A phenylalanine, set between an isoleucine and two prolines in a loop near the C terminus, is the most distinctive residue of this site on a bacterial Tail Collar domain protein. The binder is a nanobody (VHH).

Target sequence: MSSDPYIGEIQLFAFDYPPKGWKQCRGQLISIIDNQALYALLGNRYGGNGNTNFALPNLEGAEPLPQMKYYIAVTGIFPPTN

Starting nanobody: QVQLVESGGGLVQAGDSLRLSCAASGRTSSIILLGWFRQAPGKERERVASIIIFRRRIDYADSVKGRFTISRDNAKRTLYLQMNTLKPEDTAVYYCAAVTYDNTTYWGQGTQVTVSS

All structures here are computed, and every effect on binding is a prediction from the modelled interface, not a measurement. Each variant is made from the reference, the best design so far. Numbering runs sequentially along each chain, with no antibody scheme.

## Variant 1: I32V, R55D

The mutations lie in CDR1 and CDR2, respectively. Neither old residue has assignable contacts, because the starting nanobody cannot be placed reliably. Predicted affinity rises, and this becomes the reference. V32 rests against target F78, while D55 finds no lasting partner. Either mutation could be responsible.

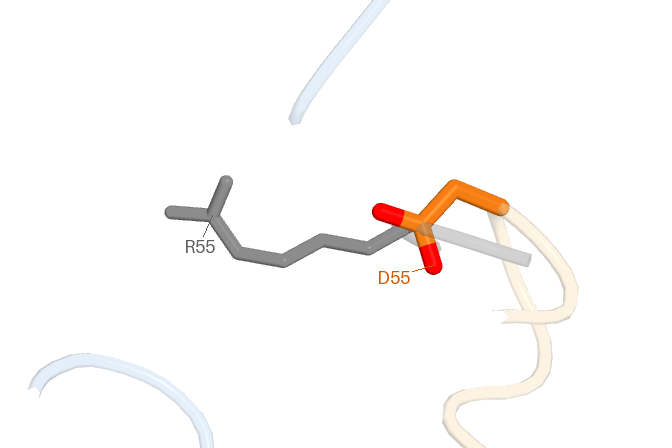
R55D, with the old binder laid onto the new pose, the old side chain gray and the new one orange; target residues, otherwise blue, are too distant to draw. These views use one predicted model apiece and draw its polar contacts as dashes; the discussion ignores those that don't recur across predictions.

## Variant 2: D59K, N103V

D59 in CDR2 grazes target Y39, and N103 in CDR3 lies against target I7. The modelled interface improves, so both mutations are kept. K59 meets target A40, and V103 contacts target I7, A37 and I77. Valine plausibly suits this nonpolar patch better than an amide does, though K59 may contribute.

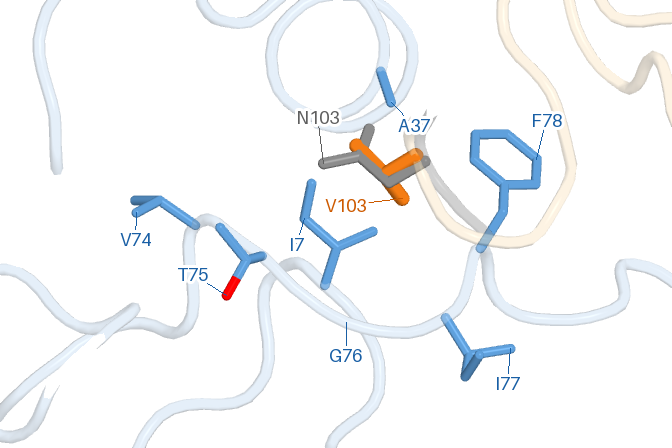
N103V among target I7, A37 and V74 to F78.

## Variant 3: I52M, V99D

I52 in CDR2 sits against target A40 and F78, and V99 in CDR3 against target Q36. Predicted affinity falls sharply, and the pair is dropped. No reliable pose remains. Methionine may fit poorly, or aspartate may bury an unpaired charge.

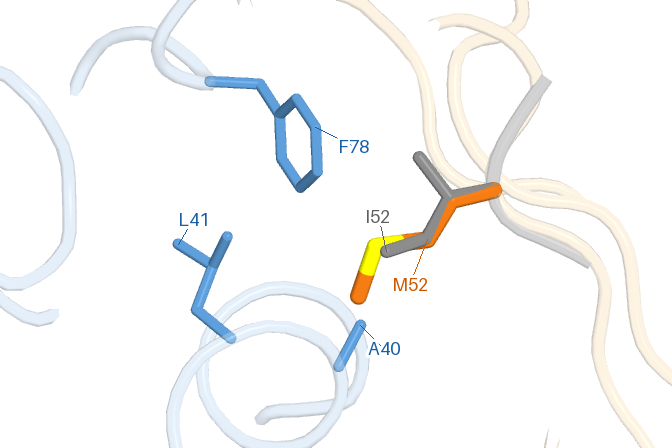
I52M laid onto the earlier pose, beside target A40, L41 and F78.

## Variant 4: Y101R, V103L

In CDR3, Y101 shares a backbone-to-backbone hydrogen bond with target F78, while V103 contacts target I7, A37 and I77. The modelled interface deteriorates, and the reference stands. R101 only brushes target G76 and F78, and L103 shifts to target T75 and F78. The longer leucine may displace the loop, but this pair alone cannot show that.

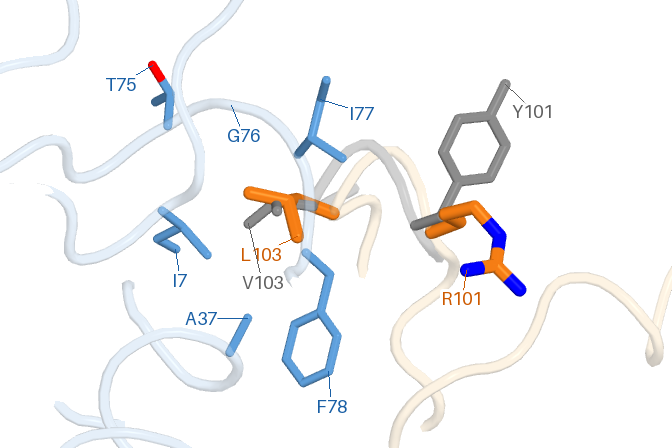
V103L and Y101R with target I7, A37 and T75 to F78.

## Variant 5: V32I, F54Y

V32 touches target F78, and F54 in CDR2 skims target T81 and N82. Predicted affinity falls, so neither mutation stays. Both new side chains contact target F78, and Y54 also meets target T81, but binder L33 and W107 lose target Q36. Extra bulk at the loop may tilt the nanobody away from the target's helix.

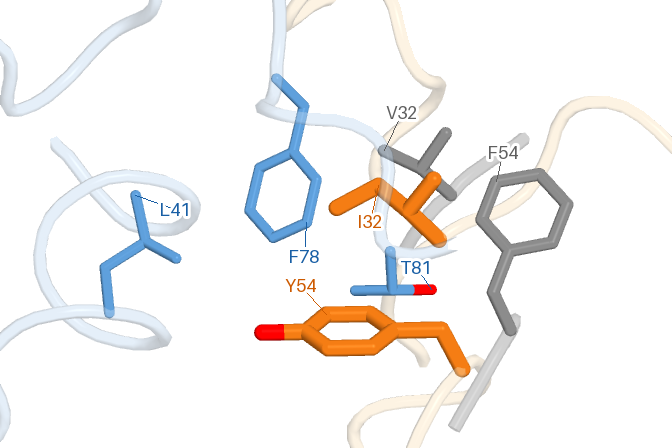
F54Y and V32I near target L41, F78 and T81.

## Variant 6: Y101E

An acid replaces the tyrosine whose backbone bonds to target F78. Predicted affinity is essentially unchanged, and the reference keeps Y101. E101 makes the same bond, which suggests that the ring is dispensable.

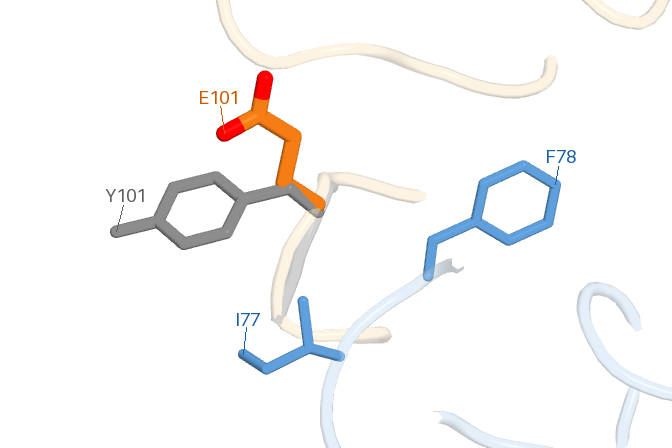
Y101E beside target I77 and F78.

## Variant 7: D102S, V103N

D102 in CDR3 lightly touches target G76 and I77, and V103 covers target I7, A37 and I77. The modelled interface deteriorates badly, and both mutations are discarded. The nanobody can no longer be placed with confidence. Returning an amide to the nonpolar patch is a plausible cause, although D102S may add to it.

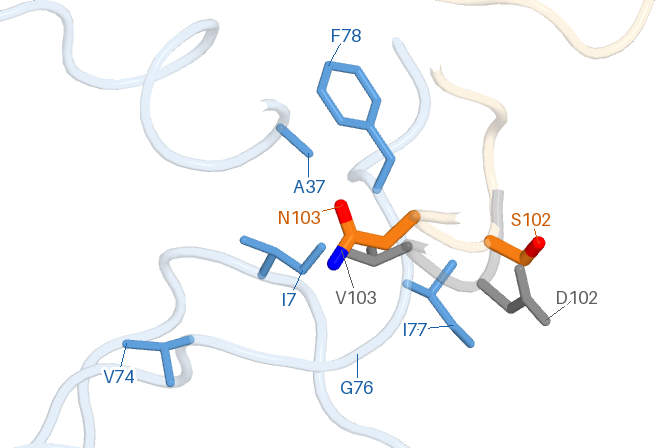
V103N and D102S with target I7, A37, V74 and G76 to F78.

## Variant 8: Y101R

Arginine alone now replaces Y101, the backbone partner of target F78. Predicted affinity rises, giving a new reference. R101 keeps the same bond, so the contacts do not explain the gain. The result does implicate V103L in variant 4, which differs only by that mutation.

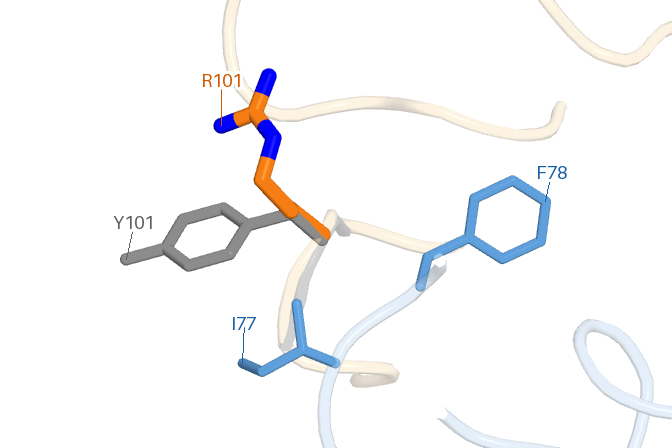
Y101R beside target I77 and F78.

## Variant 9: R57Y, V99P

R57 in CDR2 just reaches target A40, while V99 leans on target Q36. A steep fall in predicted affinity leaves the reference in place. The variant has no dependable pose. Proline may distort the start of CDR3, but its effect cannot be separated from the tyrosine's.

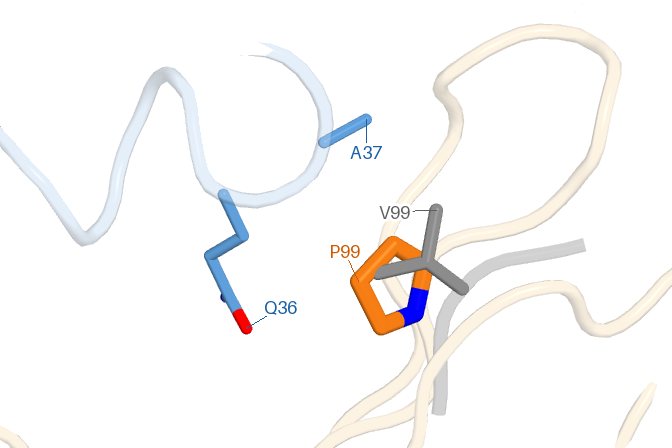
V99P next to target Q36 and A37.

## Variant 10: F54Y, D55G

In the current reference, F54 and D55 both rest on target T81. The modelled interface holds about level, and the pair is not adopted. Y54 hydrogen-bonds through its backbone to target T81, which G55 hardly reaches. The new bond may offset the lost packing.

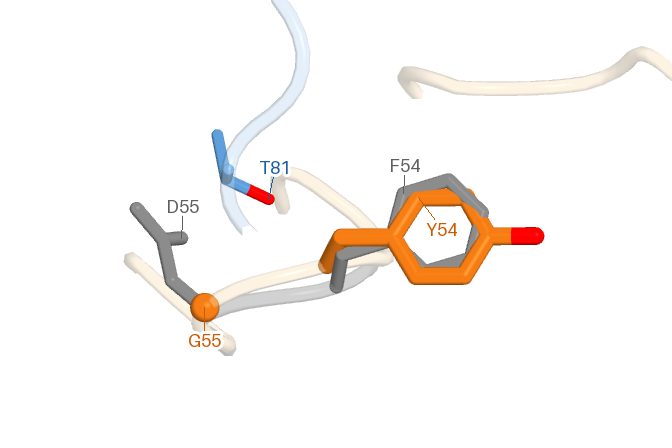
F54Y and D55G beside target T81.

## Variant 11: R101E, D102S

R101 holds the backbone bond to target F78, and D102 grazes target G76 and I77. Predicted affinity falls, and the reference is retained. E101 preserves the bond, while S102 brushes only target G76. Losing arginine could suffice as an explanation, since glutamate only matches tyrosine in variant 6.

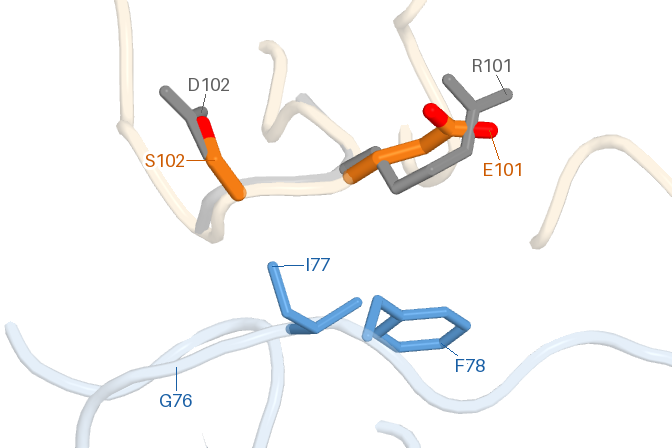
R101E and D102S with target G76, I77 and F78.

## Variant 12: D55Y, K59D

D55 lies against target T81, and K59 now only skims target Y39, A40 and G43. The modelled interface improves, and both mutations carry forward. Y55 contacts target L41, F78 and T81 and hydrogen-bonds to the backbone of target P79. Binder R57 gains a bond to the backbone of target A40, while D59 has no stable contact. Tyrosine's ring and hydroxyl appear well matched to this nonpolar surface with exposed backbone, though K59D is not tested alone.

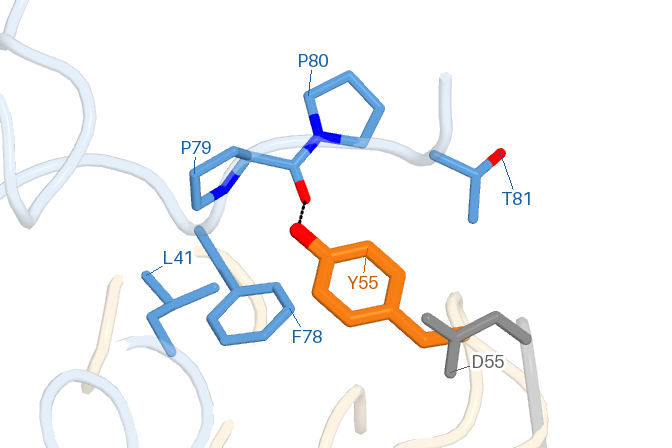
D55Y among target L41 and F78 to T81.

## Variant 13: V99L, R101V

V99 contacts target Q36, and R101 lies along target I77 while bonding to target F78. Predicted affinity falls a long way, and neither mutation is kept. V101 retains the backbone bond, but L99 moves to target A37 and F78. Binder L33 loses target Q36 and A40, and binder F37 loses target I33. The larger leucine may pry the surfaces apart, although R101V could also matter.

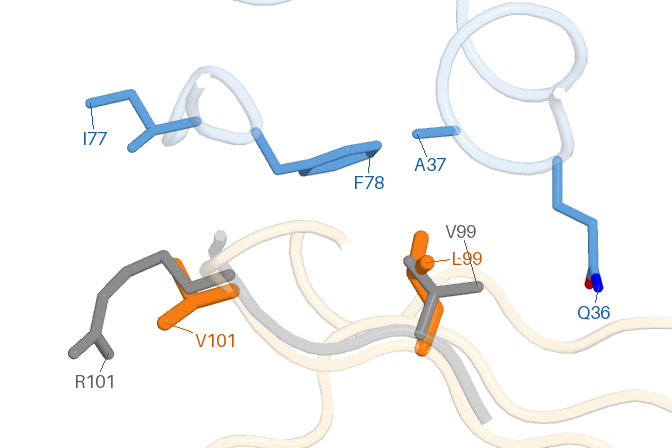
R101V and V99L with target Q36, A37, I77 and F78.

## Variant 14: V103N

V103 now nestles among target I7, A37, I77 and F78. With asparagine there, the modelled interface deteriorates, so valine stays. N103 keeps target I7 and bonds to the backbone of target V74, but the other three contacts disappear, and binder F54 loses target P80. The hydrogen bond apparently does not repay the lost nonpolar packing.

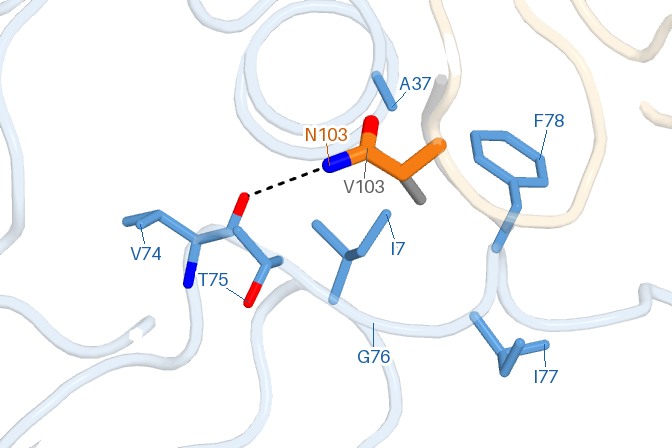
V103N among target I7, A37 and V74 to F78.

## Variant 15: Y55R

Y55 spans target L41, F78 and T81 and bonds to the backbone of target P79. Predicted affinity falls steeply, and tyrosine is retained. R55 merely grazes target L41 and T81. Binder R47 and R57 lose their hydrogen bonds to target Y39 and A40, respectively, and binder F54 leaves target P80. This single mutation suggests that the tyrosine also steadies its neighbours.

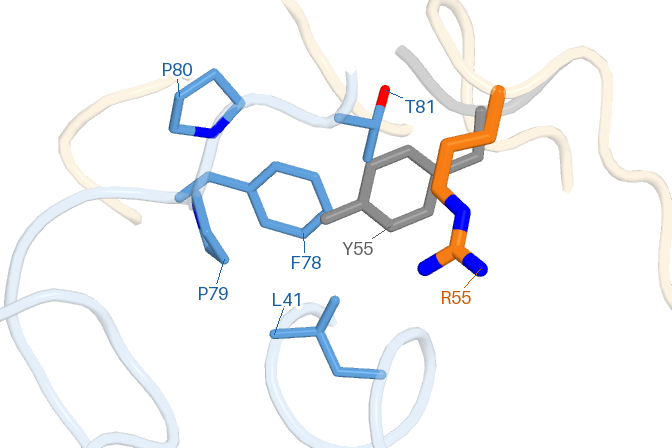
Y55R near target L41 and F78 to T81.

## Variant 16: R101N

R101 contacts target I77 and pairs with the backbone of target F78. There is no appreciable change in predicted affinity, and the reference keeps arginine. N101 gives up the packing but holds the bond, so a positive charge seems unnecessary in this background.

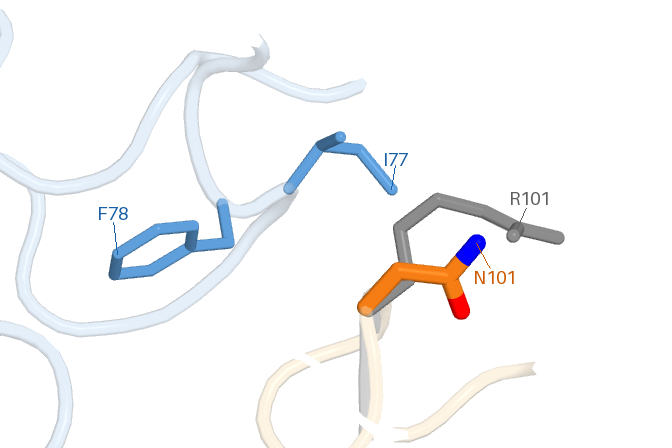
R101N beside target I77 and F78.

## Variant 17: I52V, Y55N

I52 bridges target A40 and F78, while Y55 engages target L41, F78, P79 and T81. The modelled interface deteriorates severely, and the pair is rejected. V52 reaches only target A40, and N55 makes no persistent contact. Binder F54 slides from target P80 to T81, binder R57 gains a bond to the backbone of target Y39, and binder V99 picks up target A37. The smaller side chains probably leave target F78 poorly covered.

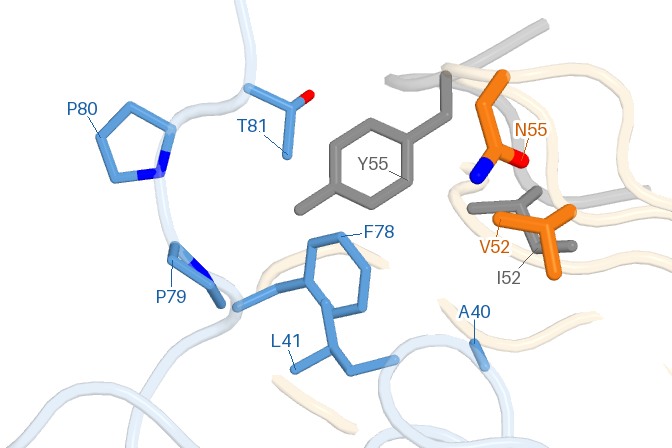
Y55N and I52V with target A40, L41 and F78 to T81.

## What the predictions favor

The best design is variant 12, which differs from the start by I32V, R55Y, Y101R and N103V. Its predicted affinity is far higher than the starting design's, and its modelled interface is moderately confident.

Final nanobody: QVQLVESGGGLVQAGDSLRLSCAASGRTSSIVLLGWFRQAPGKERERVASIIIFYRRIDYADSVKGRFTISRDNAKRTLYLQMNTLKPEDTAVYYCAAVTRDVTTYWGQGTQVTVSS

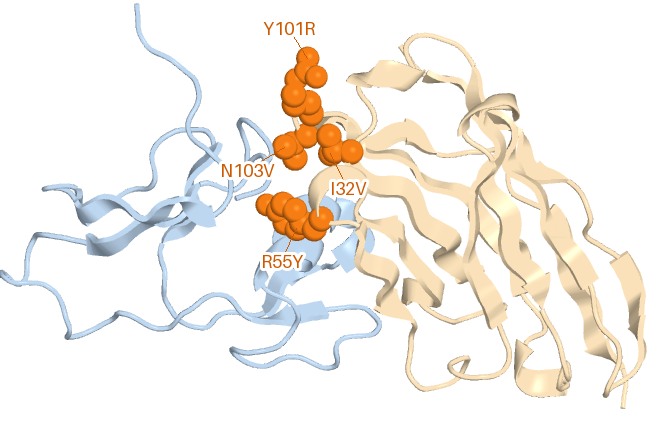
The final complex, with the target pale blue, the binder pale orange and the side chains that differ from the start as orange spheres.

The predictions favor a close nonpolar enclosure of target F78, formed by binder V32, I52, F54, Y55 and V103. Single mutations best support tyrosine at 55, which combines packing with a hydrogen bond, and compact valine at 103. Binder position 101 bonds through its backbone and tolerates several side chains, with arginine ahead of tyrosine and about level with asparagine.

On the helical side, binder L33, V99 and framework F37 and W107 meet target Q36. Framework residues 44 to 47 reach target I33, Y39 and G50 to T52, although no variant mutates them.

The predictions disfavor arginine at binder position 55, and leucine or asparagine at 103. On evidence from paired mutations only, they also argue against enlarging binder V32 or replacing I52 or V99. A new local contact tends not to pay when existing contacts around target Q36 and F78 are lost.